Antibody variants against a Burkholderia bacteriophage protein

The starting design was an antibody Fv that had no well-defined seat on its target, a bacteriophage protein from Burkholderia. Nothing here was measured at the bench; the structures and the effects on binding are all computed predictions.

Target sequence: MLTRDYVERELSHIQRMVAMLESDSGTKAYLPGAARVSCPSYWRGRIEALLSTPDMPRHARKISETLLVKIDGMEARFAARASARR

Starting design: VH: EVQLVESGGGLVQPGRSLRLSCTASGFTIIGKYLSWVRQAPGKGLEWVAEIFGGGNKTHTEYAESVKGRFTISRDDSKSIVYLQMNSLRTEDTALYYCTRGDVSSFGNIDDSIGYMDVWGKGTTVTVSS VL: DIQMTQSPSSVSASVGDRVTITCRASQSISNYLNWYQQKPGKAPKLLIYAASSLQSGVPSRFSGSGSGTDFTLTISSLQPEDFASYFCQQSYSDSYTFGGGTKVEME

Antibody residues carry the prefix HC or LC for the heavy or light chain, and unprefixed residues belong to the target. Numbering is sequential along each chain. Each design was made from, and compared with, the best one so far, called the reference.

The first design carried HC Ser112Tyr, in CDR-H3, and scored above the start, becoming the reference. The antibody now had a defined position, with the new ring lying against Lys62. A tyrosine offers the lysine's hydrocarbon stem far more surface than a serine can, which may have helped settle the loop.

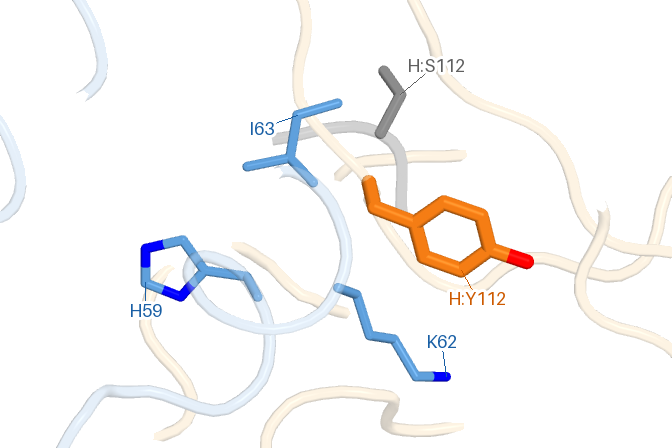
HC Ser112Tyr near target His59, Lys62 and Ile63, with the old side chain in gray, the new one in orange and target residues in blue. Each close-up shows one of several predicted models, with close polar atoms joined by dashes; the text follows the consensus of the predictions, so the two can differ.

HC Leu34Met/Gly54Tyr with LC Tyr96Leu was predicted to be very harmful. In the reference, HC Leu34 in CDR-H1 had no consistent target contact, HC Gly54 in CDR-H2 grazed Val69, and LC Tyr96 in CDR-L3 hydrogen-bonded to Arg58 and Lys62. The variant could not be placed reliably. Crowding near Val69 or the loss of those bonds could have contributed, but the three mutations could not be separated.

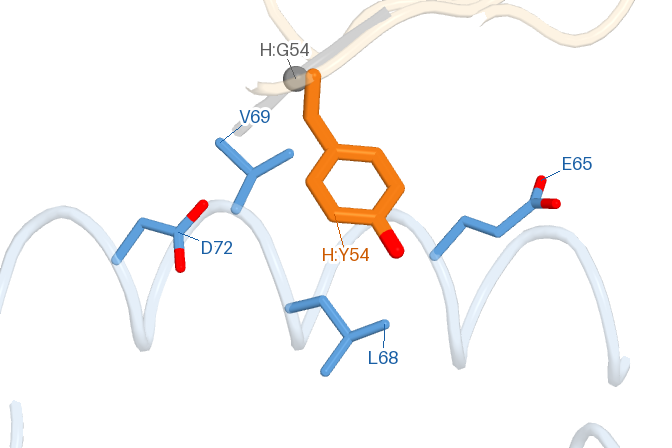
HC Gly54Tyr beside target Glu65, Leu68, Val69 and Asp72.

Next came HC Glu50Lys/Ile109Leu, which scored far below the reference and had no dependable binding mode. HC Glu50 in CDR-H2 had formed salt bridges with Arg58 and Lys62, while HC Ile109 in CDR-H3 rested on Ser12. The charge reversal was the likelier culprit, since it would put a positive side chain against two others.

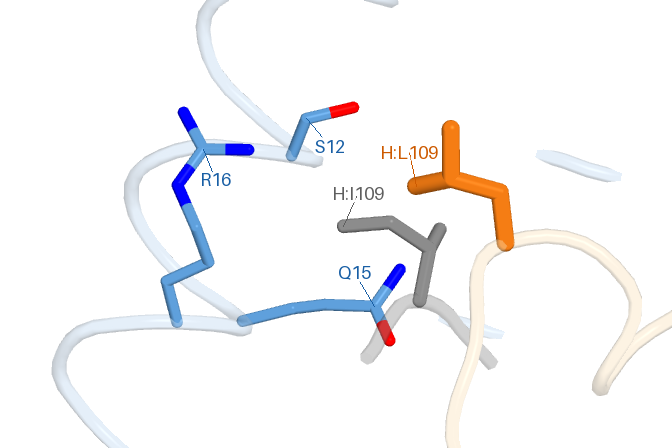
HC Ile109Leu overlaid on the earlier pose, with target Ser12, Gln15 and Arg16.

HC Tyr33His/Phe52Tyr/Asp110Asn was expected to reduce affinity sharply. HC Tyr33 in CDR-H1 had leaned on Lys62, HC Phe52 in CDR-H2 had covered Glu65, Thr66 and Val69, and the backbone of HC Asp110 in CDR-H3 had hydrogen-bonded to Gln15. No clear pose survived. Making both packing rings more polar may have cost more than such conservative exchanges suggest.

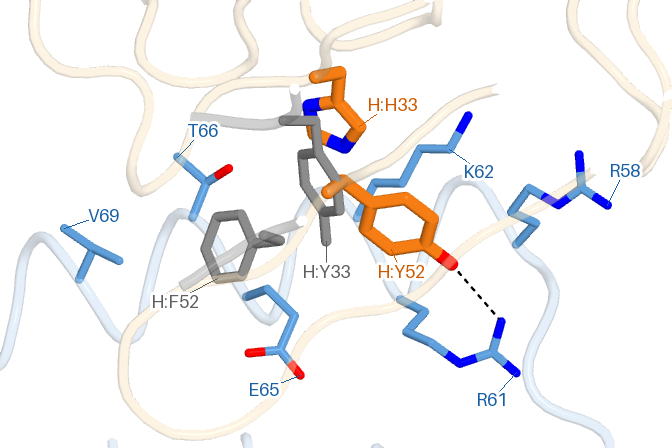
HC Tyr33His/Phe52Tyr facing target Lys62, Glu65, Thr66 and Val69.

With HC Ile30Ser/Ile109Val/Tyr112Ser, the design was far inferior by the score, and its placement became uncertain. Each mutation shortened a contacting side chain: HC Ile30 in CDR-H1 had brushed Val69, HC Ile109 had met Ser12, and HC Tyr112 had lain on Lys62. Removing that tyrosine undid the earlier helpful mutation, apparently with nothing to compensate.

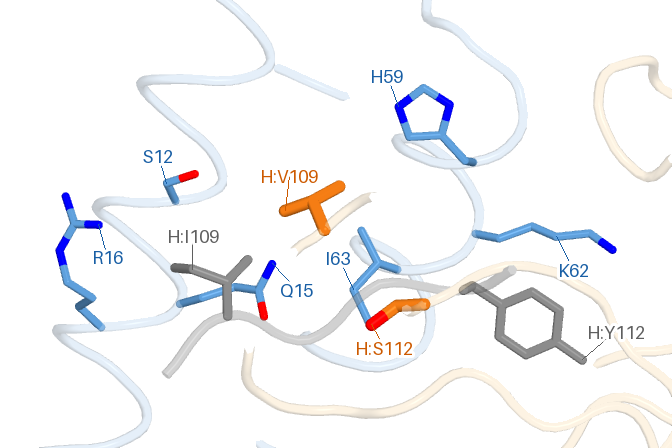
HC Ile109Val/Tyr112Ser overlaid on the earlier pose, with target Ser12, Gln15, His59 and Lys62.

The combination of HC Gly54Val/Gly114Asp and LC Tyr96Leu was predicted to be helpful and became the reference. HC Val54 packed against Val69, which the glycine had only grazed. In CDR-H3, HC Gly114 had lacked a regular partner, whereas the aspartate formed salt bridges with Arg58 and Lys62, adding a second acid at this basic patch. LC Leu96 stayed against Arg58 but gave up the tyrosine's hydrogen bonds, a role the aspartate plausibly took over.

The surroundings adjusted too. HC Tyr33 gained hydrogen bonds to Glu65 and the Lys62 backbone, and HC His59 met Arg61. CDR-H3 lost the contacts of HC Val103 with Ile63, HC Ile109 with Ser12 and HC Asp110 with Gln15. The improvement belonged to the set, as none of its mutations was tried alone.

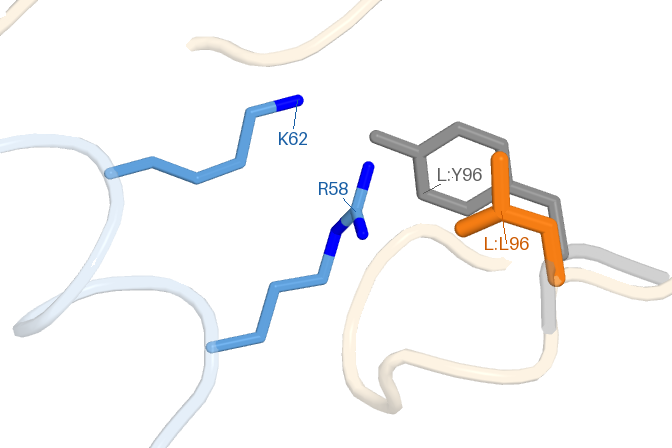
LC Tyr96Leu beside target Arg58 and Lys62.

HC Tyr112Thr/Asp114Glu scored far below this reference. The threonine kept the tyrosine's contact with Ile63 but not with His59, and the glutamate kept both salt bridges but no longer packed against Lys62. That lysine also lost its contact with HC Val103 and its backbone hydrogen bond from HC Tyr33. Although HC Val54 reached Leu68 and Asp72, and HC Lys57 reached Glu48, a looser fit around Lys62 seemed to outweigh those gains. Preserving the charge pairs was not enough.

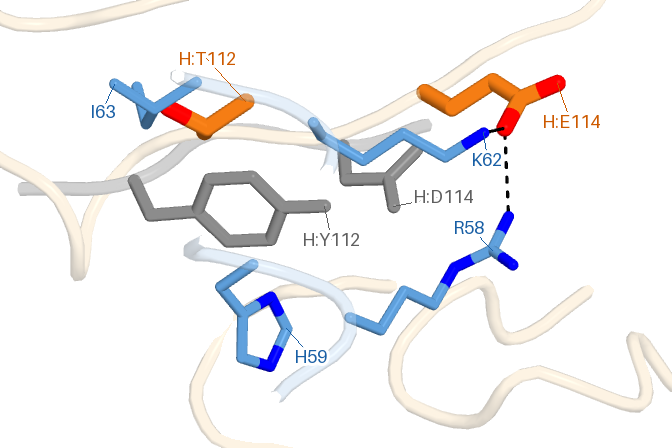
HC Tyr112Thr/Asp114Glu with target Arg58, His59, Lys62 and Ile63.

For HC Tyr33Trp/Tyr112Asp/Asp114Tyr, the prediction was a large reduction in affinity, with no trustworthy pose. The mutations removed the HC Tyr33 hydroxyl from beside Lys62 and Glu65, put a charge where HC Tyr112 had covered His59 and Ile63, and replaced an acid paired with Arg58 and Lys62 by a bulky ring. Any of these could have been costly.

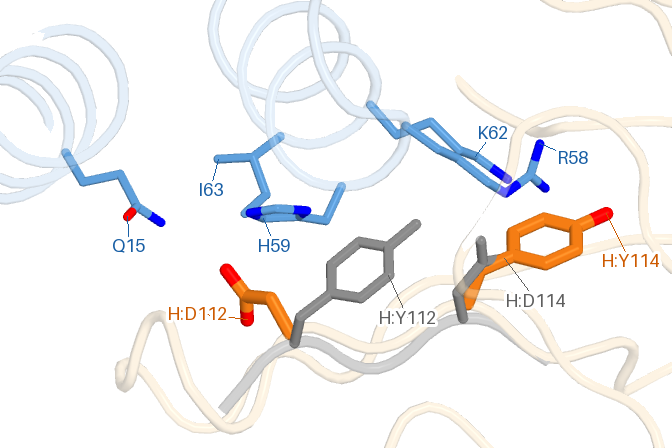
HC Tyr112Asp/Asp114Tyr overlaid on the earlier pose, with target Arg58, His59, Lys62 and Ile63.

Pairing HC Ile109Val with LC Asp94Ser was inferior by the score. The valine retained the isoleucine's partners, by then Glu8, His59 and Ile63. In CDR-L3, however, LC Asp94 had formed salt bridges with Arg58 and Arg61, and the serine merely skimmed Arg58. The missing negative charge was the more probable explanation.

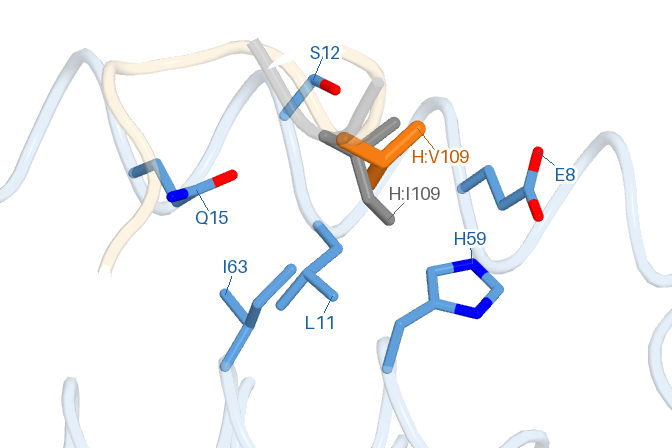
HC Ile109Val among target Glu8, Ser12, His59 and Ile63.

HC His59Phe/Ser105Gly/Gly107Ser was predicted to be harmless but no better, and was not kept. In CDR-H2, HC His59 had hydrogen-bonded to Arg61, whereas the phenylalanine lay against Leu51, Glu65 and Leu68. The two CDR-H3 positions, previously making little or no contact, both formed backbone hydrogen bonds to Gln15, and HC Ser107 also engaged Leu11 and target His59. Further contacts appeared with Thr66, Leu68 and Asp72, but HC Ile109 let go of Glu8, His59 and Ile63. Gains and losses apparently cancelled.

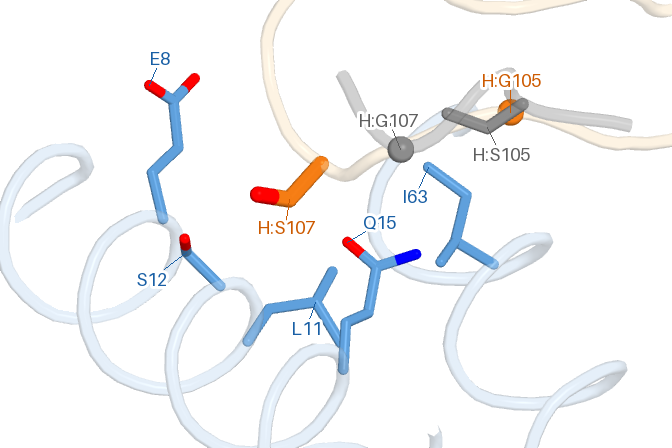
HC Ser105Gly/Gly107Ser near target Glu8, Leu11, Ser12 and Gln15.

The design with HC Gly55Ser/Tyr112Ser/Asp114Gly scored far below the reference and had no settled orientation. HC Gly55 in CDR-H2 had made no lasting contact, although a serine might have restricted the loop. The other two mutations withdrew the ring from His59 and Ile63 and the acid from Arg58 and Lys62, probably leaving CDR-H3 with too little hold.

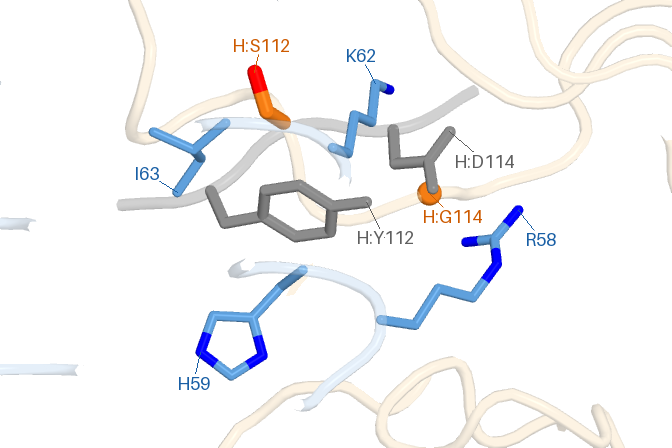
HC Tyr112Ser/Asp114Gly with target Arg58, His59, Lys62 and Ile63.

HC Lys57Tyr/Tyr112Ser was expected to enhance affinity, and it became the reference. In CDR-H2, HC Lys57 had made a salt bridge to Glu48; the tyrosine instead lay across Leu51, Glu65 and Leu68 and hydrogen-bonded to Glu65. A ring with a polar tip suits such a mixture of leucines and an acid. HC Ser112 still touched Ile63 and exchanged packing against His59 for a hydrogen bond to its backbone.

Elsewhere, HC Val54 added Leu68 and Asp72, and the framework residue HC Glu61 paired with Arg61. HC Val103 left Thr66, HC Ile109 left His59, and HC Asp114 lost its salt bridge to Lys62. HC Tyr112Ser had also appeared in two poorly scoring designs, so its effect probably depended on context, with HC Tyr57 and HC Asp114 perhaps making the ring dispensable here.

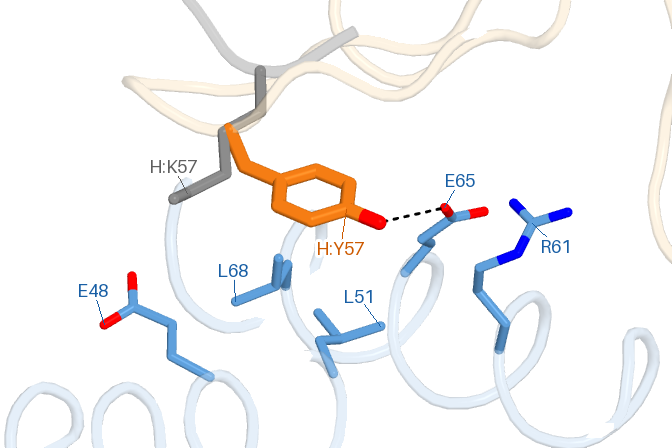
HC Lys57Tyr among target Glu48, Leu51, Glu65 and Leu68.

HC Ile109Leu with LC Leu96Ile scored about level with the reference, which was retained. HC Leu109 contacted Leu11 and Ile63 where the isoleucine had most recently met Ser12 and Gln15, and LC Ile96 sat against Arg58 as the leucine had. Both positions seemed to tolerate a reshaped aliphatic side chain, which also strengthened the case against HC Glu50Lys in its earlier pairing with HC Ile109Leu.

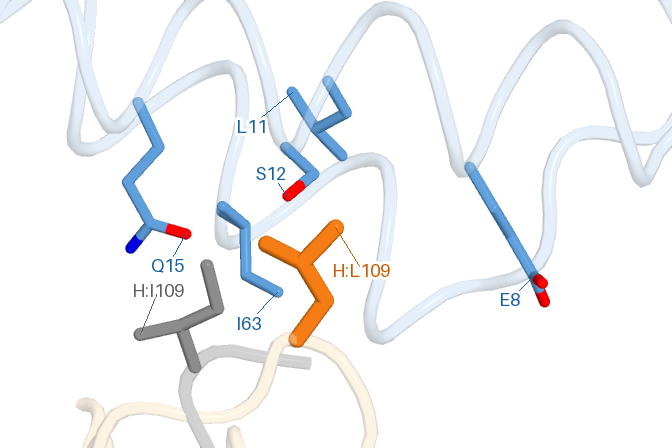
HC Ile109Leu near target Leu11, Ser12, Gln15 and Ile63.

The single mutation LC Ser93Gln was predicted to be neutral and was not carried forward. Serine and glutamine alike made only glancing contact with Arg58 from CDR-L3, so the longer side chain found nothing new.

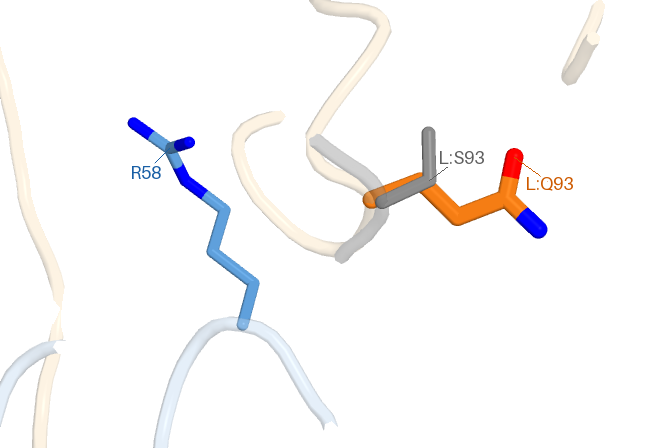
LC Ser93Gln beside target Arg58.

HC Gly31Phe/Phe52Leu with LC Asp94Trp was far inferior by the score and gave no reliable complex. HC Gly31 in CDR-H1 had been just within reach of Val69, HC Phe52 had covered Glu65 and Val69, and LC Asp94 had paired with Arg58 and Arg61. Losing that acid again coincided with a drop, though the two added rings or the lost one may also have mattered.

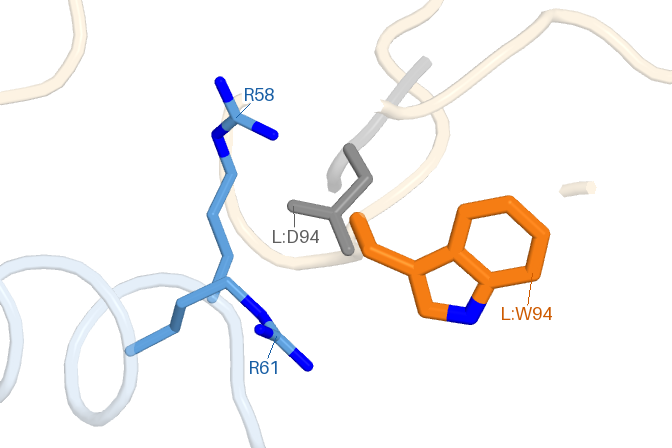
LC Asp94Trp with target Arg58 and Arg61.

HC Tyr33Leu/Glu50Arg/Tyr57His was predicted to be severely harmful, leaving the antibody without a definite position. It replaced both tyrosines that had packed against Glu65 and hydrogen-bonded to it, and put a positive charge where HC Glu50 had bridged Arg58 and Lys62. As with lysine there, repulsion was a reasonable inference, but it was not tested in isolation.

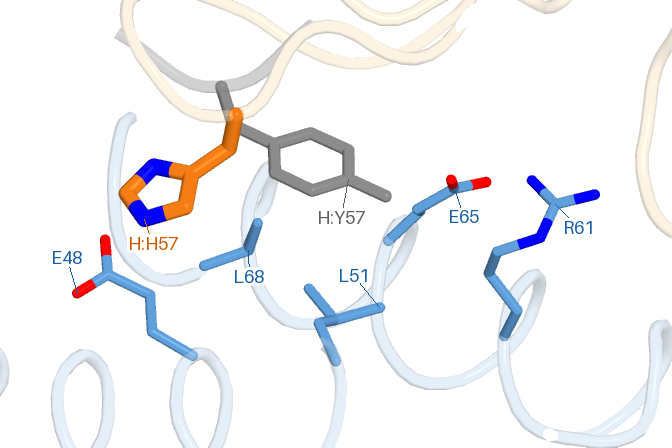
HC Tyr57His overlaid on the earlier pose, with target Leu51, Glu65 and Leu68.

The best design overall was therefore the one produced by HC Lys57Tyr/Tyr112Ser. It differed from the start by HC Gly54Val/Lys57Tyr/Gly114Asp and LC Tyr96Leu, with HC position 112 back at serine. It scored far above the start, and its interface was modelled with moderate confidence.

Final design: VH: EVQLVESGGGLVQPGRSLRLSCTASGFTIIGKYLSWVRQAPGKGLEWVAEIFGVGNYTHTEYAESVKGRFTISRDDSKSIVYLQMNSLRTEDTALYYCTRGDVSSFGNIDDSIDYMDVWGKGTTVTVSS VL: DIQMTQSPSSVSASVGDRVTITCRASQSISNYLNWYQQKPGKAPKLLIYAASSLQSGVPSRFSGSGSGTDFTLTISSLQPEDFASYFCQQSYSDSLTFGGGTKVEME

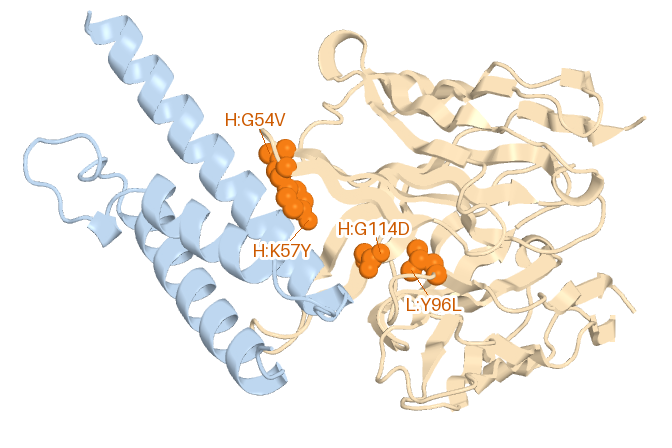
The whole final complex, with the target in pale blue, the antibody in pale orange and side chains that differ from the start as orange spheres.

On this helical surface, the predictions favored acids facing the basic cluster of Arg58, Arg61 and Lys62, supplied by HC Glu50, HC Glu61, HC Asp114 and LC Asp94. Close packing accompanied the charges, with LC Leu96 on Arg58, HC His59 on Arg61, HC Val103 on Lys62 and LC Tyr32 on target His59. Toward Glu65, Leu51, Leu68 and Val69, they favored aromatic and aliphatic side chains: HC Tyr33 and HC Tyr57 to pack while hydrogen-bonding to Glu65, and HC Phe52 and HC Val54 to cover Val69.

There was latitude for leucine or isoleucine at HC 109 and LC 96, for glutamine at LC 93, and for serine at HC 112 once the rest of the interface was in place. The predictions argued against designs that put a positive charge at HC 50, removed the acid at HC 114 or LC 94, or replaced the rings at HC 33 and HC 52, although each of these warnings came from mutations made in combination.